Side-chain swaps in a minibinder against a MIP18 family-like protein

The target is a MIP18 family-like domain-containing protein from Arcobacteraceae.

Target sequence: MKTFNKDEINQKVIEKLKTIQDLELPINIFDLGIIYKTNVENSDNKVQVNIEMTLIDSRCNSTKSFTDEIISTVQSINEVDICTIKFVFTPKWEITMISPEGLEQLRNANPNKKD

Starting minibinder: RRRRRRRRRRRRRRRRARRRLRAILRQIRRALARIARAEAEARNSPGDDAEEIAAFAAMRKMLEELLEVVENRLRKVDAQ

The predicted pose of the binder on its target:
């Protein structure tokens, strides 16, 4: 017997997304603010995580290796059977979407930081 | 040849990185300009908006640090 806890699974999804670094910036993809929505649903004893996310520059396409990394990372959660990604471009990503934790990651990577 | 394919992939990766970093840089500069206008308007206000001005200054400092990180990354990409 297995109890479905949507909030607990969603928290695990967020923690897993924080383990994935952006290719150019020294910040994880969750704190970068490109993950717009995570949805956890259960249908016929299959737990599916649906991710809505964007790209910093809408003119650049995601790479297969990037999406494969996200999918495999989220699917490594024991409770999760399927992970899907939907790319959305509304609203357009803005620099203000970076979280306070993301700003701290960037600050720590700055070679010119003052004490 | 293997070398040729590898060189082509490296070029594509570099172009993508440059485009992404330039897009971020443009957004940072736009945000800084908006903050400068907001700071000027708050200072010209008849009331004392010290808390609001401090919030703008904190945001400006964060954006200036981010600008430096992005510029350094862009220099690295251009140097490859």
């Amino acid at each position: 017997m297995k109890t479905f806890n949507k909030d607990e699974i969603n928290q695990k999804v967020i923690e897993k997304l924080k383990t994935i670094q952006d290719l150019e910036l020294p910040i994880n993809i969750f704190d970068l603010g490109i993950i717009y929505k995570t949805n956890v649903e259960n249908s016929d004893n299959k737990v599916q995580v649906n991710i809505e996310m964007t790209l910093i520059d809408s003119r650049c396409n995601s790479t297969k290796s990037f999406t494969d990394e996200i999918i495999s990372t989220v699917q490594s959660i024991n409770e999760v059977d399927i992970c899907t990604i939907k790319f959305v471009f509304t609203p357009k990503w803005e620099i203000t979407m970076i979280s306070p934790e993301g700003l701290e990651q960037l600050r720590n990577a700055n070679p010119n930081k003052k004490d | 040849r293997r070398r040729r394919r590898r060189r082509r992939r490296r070029r594509r990766r570099r172009r993508r990185a440059r485009r992404r970093l330039r897009a971020i840089l443009r957004q940072i500069r736009r945000a800084l300009a908006r903050i400068a206008r907001a700071e000027a308007e708050a200072r010209n206000s008849p009331g004392d908006d010290a808390e609001e001005i401090a919030a703008f200054a904190a945001m400006r400092k964060m954006l200036e640090e981010l600008l430096e990180v992005v510029e350094n990354r862009l220099r690295k990409v251009d140097a490859q």

All structures here are modelled, and every effect on binding comes from computation rather than experiment.

What does R20Y, in the binder's first helix, do to the starting design? The mutant is a better predicted binder. Arg20 forms salt bridges with the target's loop residues Asp22 and Glu24. Tyr20 gives these up, but hydrogen-bonds to Asp22 and lies against Asp22, Glu24, Ile56 and Cys60. A ring with a polar tip seems to suit this partly acidic, partly nonpolar patch. The mutant becomes the incumbent, the best design so far, on which the next swap is made.

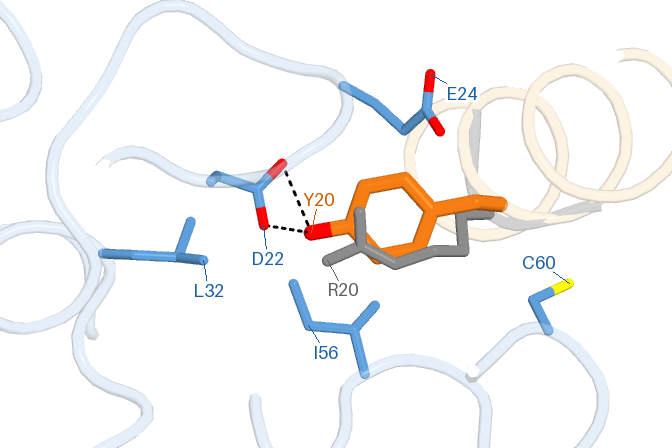
R20Y beside target Asp22, Glu24, Ile56 and Cys60, with the old side chain gray, the new one orange and the target's residues blue. Throughout, dashed lines are the polar contacts of just the one model drawn; the text follows the consensus of the predictions, so the two can differ.

How does R73K, in the second helix, compare? It is predicted to be deleterious and is dropped. Like arginine, lysine hydrogen-bonds to the backbone of target Glu24, and it also rests against that residue, but binder Leu21 loses touch with target Leu25. Keeping the charge and the bond is apparently not enough.

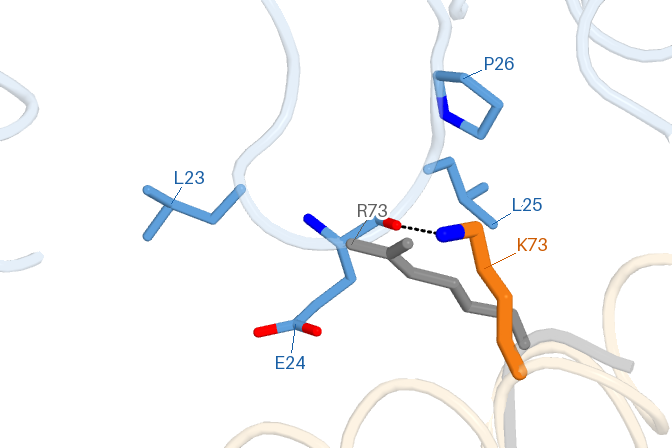
R73K with target Leu23, Glu24, Leu25 and Pro26.

What happens with Y20H? This mutant is expected to be a weaker binder, so tyrosine stays. Histidine keeps the hydrogen bond to target Asp22 and most of the packing, but its smaller ring no longer reaches Cys60, which may be the cost. A new salt bridge from binder Arg26 to target Asp57 does not make up the difference.

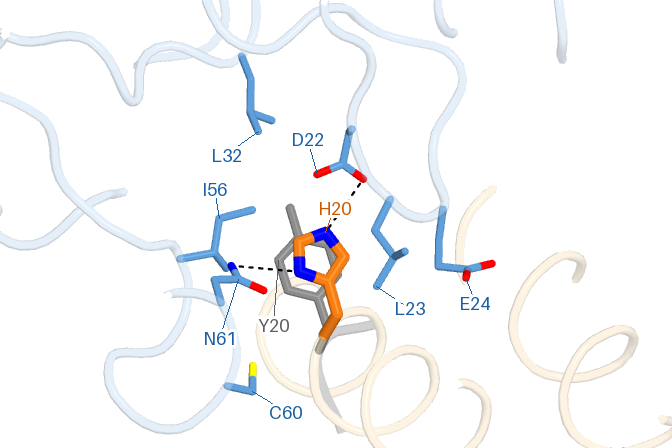
Y20H near target Asp22, Glu24, Ile56 and Cys60.

And Q27W+E65D, with a swap in each helix? The pair makes a far poorer predicted binder and is discarded. In the incumbent, Gln27 lies against target Trp93 and Glu65 forms a salt bridge with target Arg107. The mutant cannot be placed reliably on the target, so its contacts are unknown, and this result alone cannot separate the bulkier ring from the shorter acid.

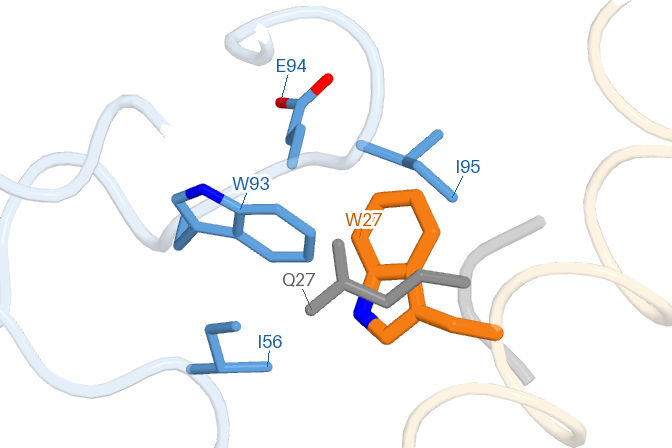
Q27W among target Ile56, Trp93, Glu94 and Ile95.

What about R16Q, in the first helix? The swap is predicted to be neutral, and the incumbent stands. Arg16 rests on target Cys60, while glutamine makes no lasting contact, suggesting that this touch contributes little.

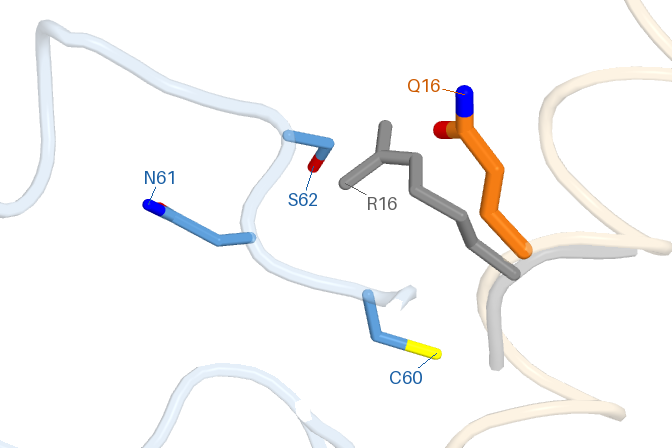
R16Q near target Cys60, Asn61 and Ser62.

How does A17H+V70Y fare? It is expected to be a much weaker binder and is set aside. Binder Ala17 sits against target Glu24, and binder Val70 just grazes target Leu25. Both replacements are larger and might crowd that loop, but the model finds no dependable arrangement, and neither can be singled out.

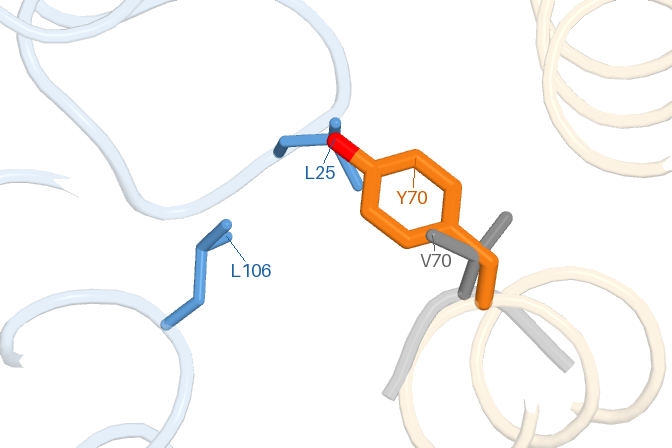
V70Y, overlaid on the incumbent's pose, with target Leu25 and Leu106.

What follows from L21Y, in the first helix? It is predicted to be strongly deleterious, so leucine remains. Leu21 packs against target Glu24 and Leu25. Tyrosine hydrogen-bonds to both the side chain and the backbone of Glu24 but leaves Leu25, while binder Ala17 loses Glu24 and binder Tyr20 loses its packing against Asp22. The new bonds probably cost a close fit along the loop.

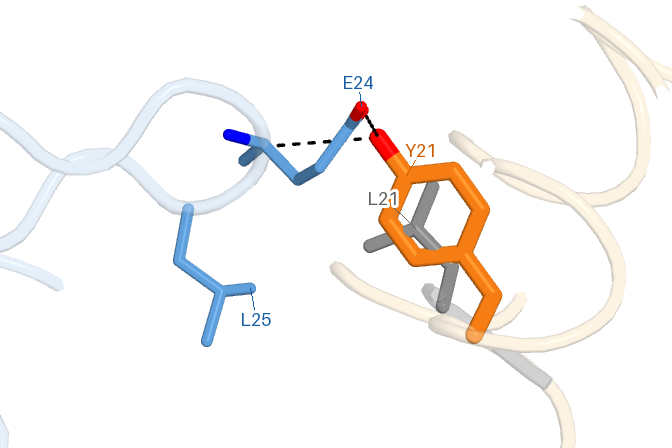
L21Y beside target Glu24 and Leu25.

What if the swaps are L21K+Q27L? The mutant is a much poorer predicted binder and goes no further. It puts a charge where binder Leu21 meets target Leu25, and removes the polar amide of binder Gln27 beside target Trp93. Either could matter, and with no trustworthy model of the complex the cause stays open.

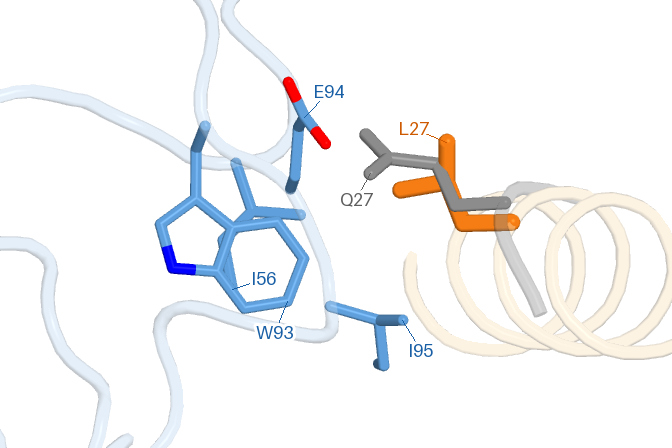
Q27L with target Ile56, Trp93, Glu94 and Ile95.

Where does Y20N lead? It gives what is expected to be a far weaker binder, and tyrosine is retained. Asparagine can form hydrogen bonds, but is probably too short to span target Asp22, Glu24, Ile56 and Cys60 as Tyr20 does. No reliable placement is available to confirm this.

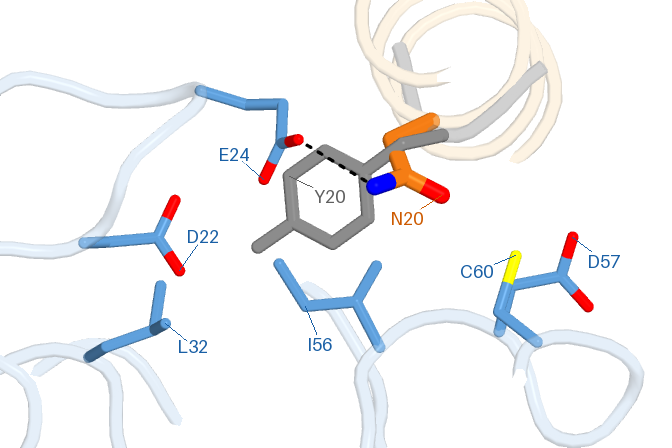
Y20N near target Asp22, Glu24, Ile56 and Cys60.

How does Y20F compare? This swap is predicted to be strongly deleterious and is not kept. Phenylalanine, lacking only the hydroxyl, still lies against target Glu24 and Ile56 but loses Asp22, hydrogen bond included, and Cys60. Binder Ala17 and Leu21 also lose their contacts with target Glu24 and Leu25, respectively. Taken together, the variants suggest that position 20 needs both a large ring and a hydrogen-bonding tip.

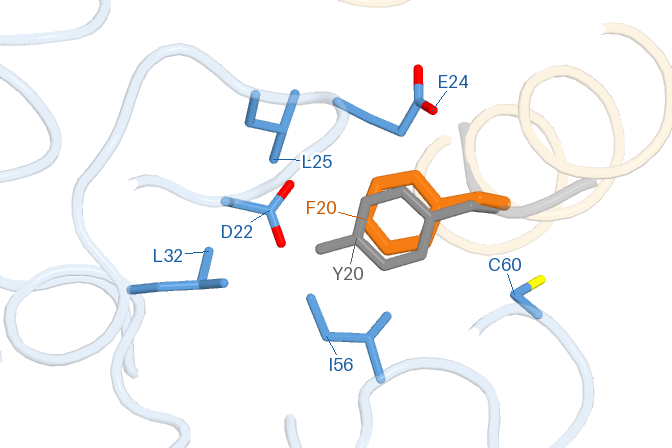
Y20F beside target Asp22, Glu24, Leu25, Ile56 and Cys60.

What does R19A do next door? The mutant is a poorer predicted binder, so arginine stays. Arg19 only brushes target Asp57, Arg59 and Cys60, and alanine makes no persistent contact. Such light touches do not readily explain the loss, though attraction to Asp57 may contribute.

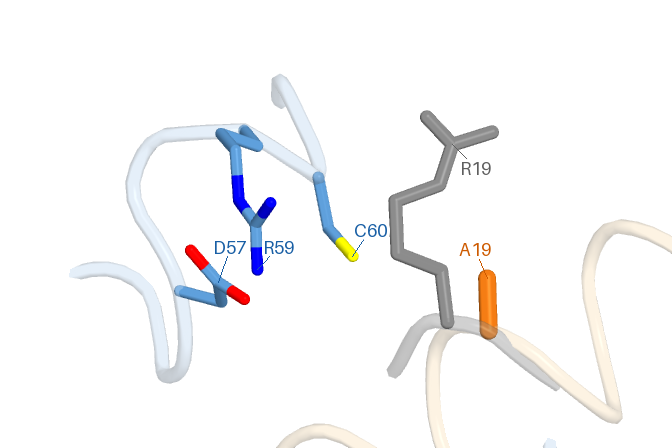
R19A with target Asp57, Arg59 and Cys60.

What comes of A31W+V69I, with a swap in each helix? The mutant is expected to be a stronger binder and becomes the incumbent. Ala31 hardly reaches target Ile95, whereas Trp31 covers Glu94, Ile95 and Thr96 and hydrogen-bonds to Glu94. Ile69 keeps valine's contact with target Leu106 and adds Asn110. Binder Gln27 also gains packing against Glu94, although binder Leu63 and Leu66 lose contact with Ile95 and Leu106, respectively. Both larger side chains plausibly fill spare room, but the credit cannot be divided.

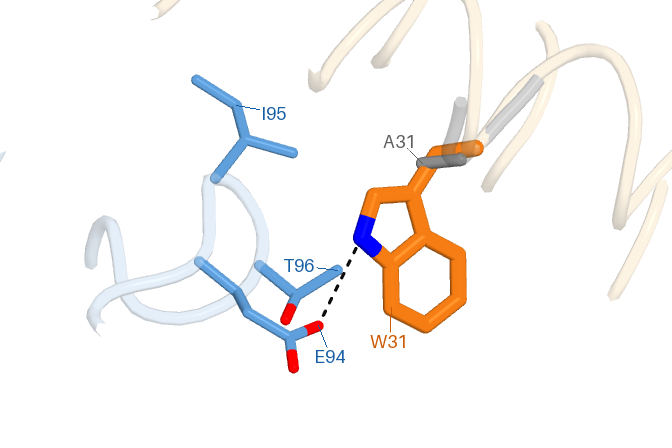
A31W beside target Glu94, Ile95 and Thr96.

How does R34F+L66K fare against this incumbent? It is a far poorer predicted binder and is dropped. Binder Arg34 only skims target Glu94, while binder Leu66 nestles against target Ile95 and Leu103. Burying lysine among those nonpolar residues could be costly, but the mutant has no dependable modelled position, and R34F may share the blame.

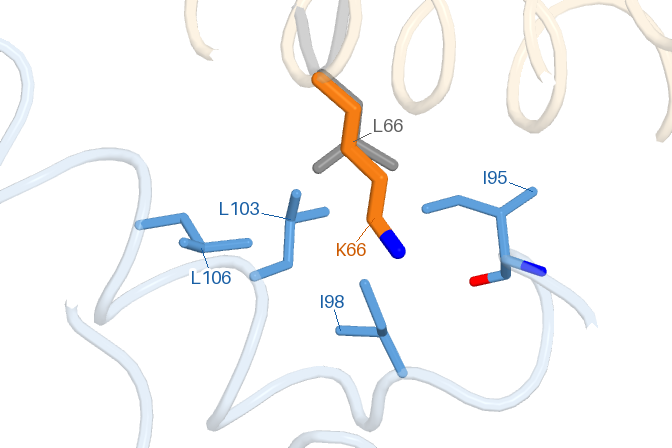
L66K, overlaid on the incumbent's pose, with target Ile95, Ile98, Leu103 and Leu106.

What about A23I, in the first helix? It is predicted to be beneficial and joins the incumbent. Alanine and isoleucine both rest on target Asp57, and binder Ala17 loses contact with target Glu24. The larger side chain may cover more surface, but the contacts themselves do not explain the gain.

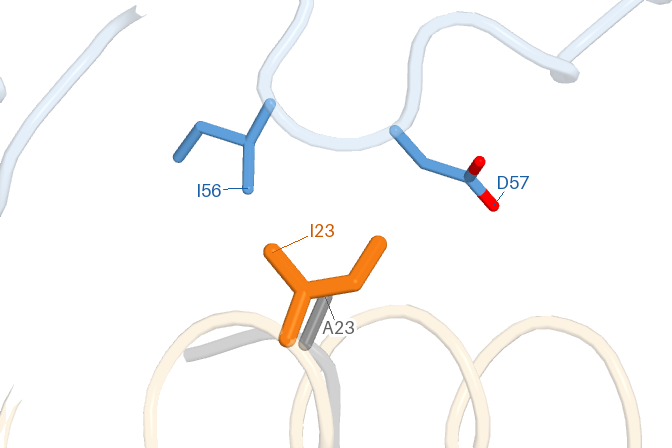
A23I next to target Ile56 and Asp57.

What happens with Y20F+I23K? The mutant is expected to be a much weaker binder, and the incumbent holds. Phe20 preserves tyrosine's packing against target Glu24, Leu25 and Ile56 but lacks the hydrogen bond to Asp22. Lys23 trades packing against target Asp57 for a hydrogen bond to the backbone of Ile56. Y20F alone was already costly in an earlier design, so the lysine's own effect is unclear.

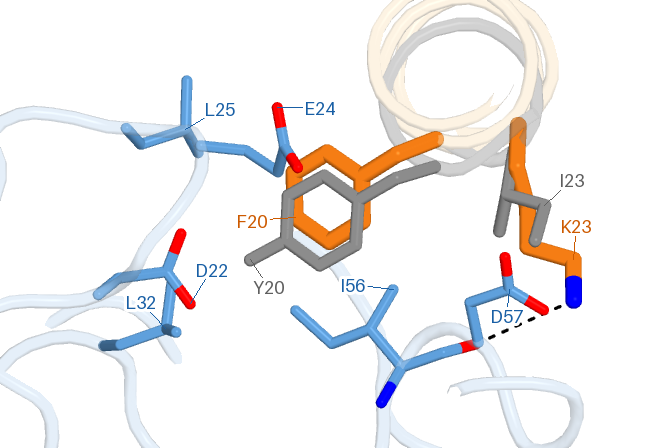
Y20F+I23K with target Asp22, Glu24, Leu25, Ile56 and Asp57.

What is the effect of Q27S+F56L? The pair gives a better predicted binder and is carried forward. Gln27 hydrogen-bonds to the backbone of target Trp93 and Ile95 and lies against Trp93 and Glu94. The smaller serine leaves Trp93, keeps the Ile95 backbone bond, packs against Ile95 and hydrogen-bonds to Glu94. Binder Arg30 gains a salt bridge with Glu94, and binder Arg73 takes up contact with target Leu25 as Tyr20 loses it. Binder position 56, in the second helix, has no lasting target contact before or after. Serine may let the first helix settle better, though an indirect effect of F56L cannot be excluded.

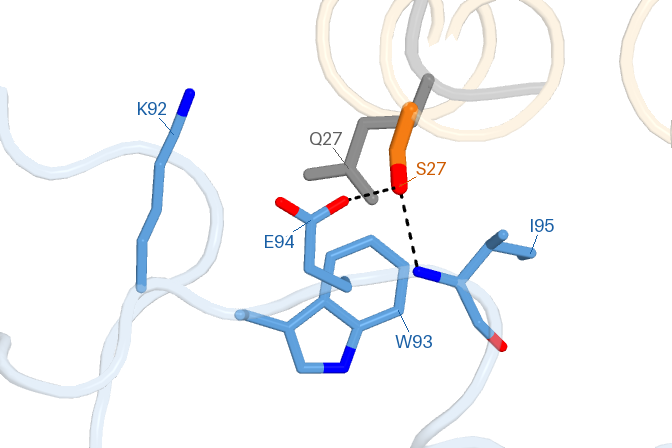
Q27S beside target Lys92, Trp93, Glu94 and Ile95.

And what does E65D do by itself? It is predicted to be neutral, so glutamate stays. The shorter aspartate keeps the salt bridge to target Arg107 but loses the packing against it, suggesting that the charge matters more. This points to Q27W as the likelier problem in Q27W+E65D, although the surrounding design has since changed.

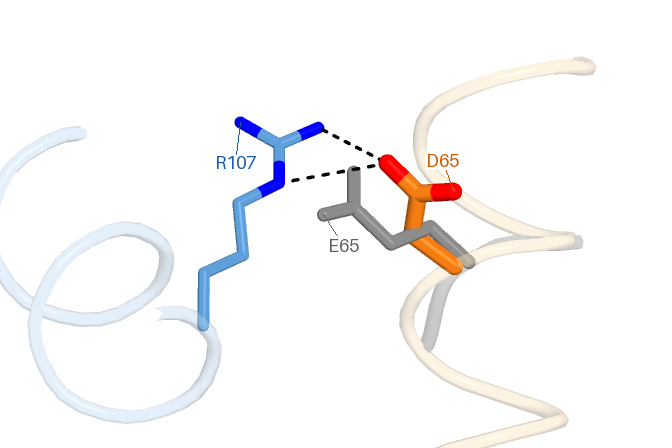
E65D beside target Arg107.

The best design overall carries R20Y+A23I+Q27S+A31W+F56L+V69I. It is a far better predicted binder than the starting design, and its interface is modelled with confidence.

Final minibinder: RRRRRRRRRRRRRRRRARRYLRIILRSIRRWLARIARAEAEARNSPGDDAEEIAALAAMRKMLEELLEIVENRLRKVDAQ

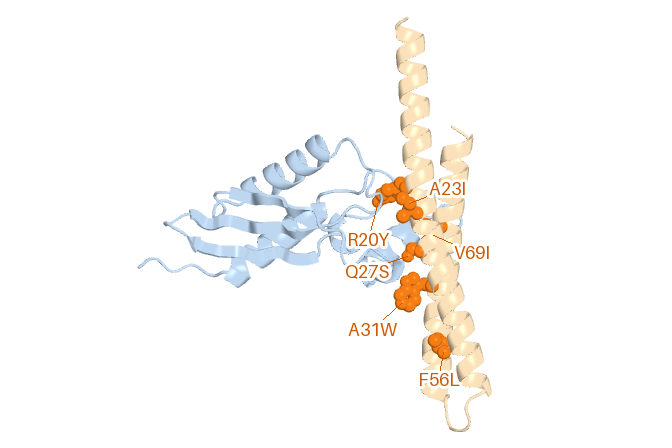
The final complex, with the target pale blue, the binder pale orange and the side chains that differ from the start as orange spheres.

What, then, does this target want from a binder? On the first helix, the predictions favor tyrosine at 20, bonding to target Asp22 and covering Glu24 and Ile56, with leucine at 21 against target Leu25. They favor arginine at 19 and isoleucine at 23, both near target Asp57, while the untested Ile24 lies against target Ile56 and Trp93. Around target Glu94, Ile95 and Thr96, the favored design offers a small polar Ser27, a charged Arg30 and a broad Trp31, though none was tested alone.

On the second helix, the predictions favor a design with nonpolar Met62, Leu66 and Ile69 against target Ile95, Leu103 and Leu106. Either acid serves at 65, opposite target Arg107, and arginine is preferred to lysine at 73, by the backbone of target Glu24.

The predictions argue against shrinking binder Tyr20 or removing its hydroxyl, against tyrosine at 21 and against alanine at 19. With less certainty, since these swaps came in pairs, they also discourage large rings at 17, 27 and 70 and lysine at the nonpolar positions 21 and 66.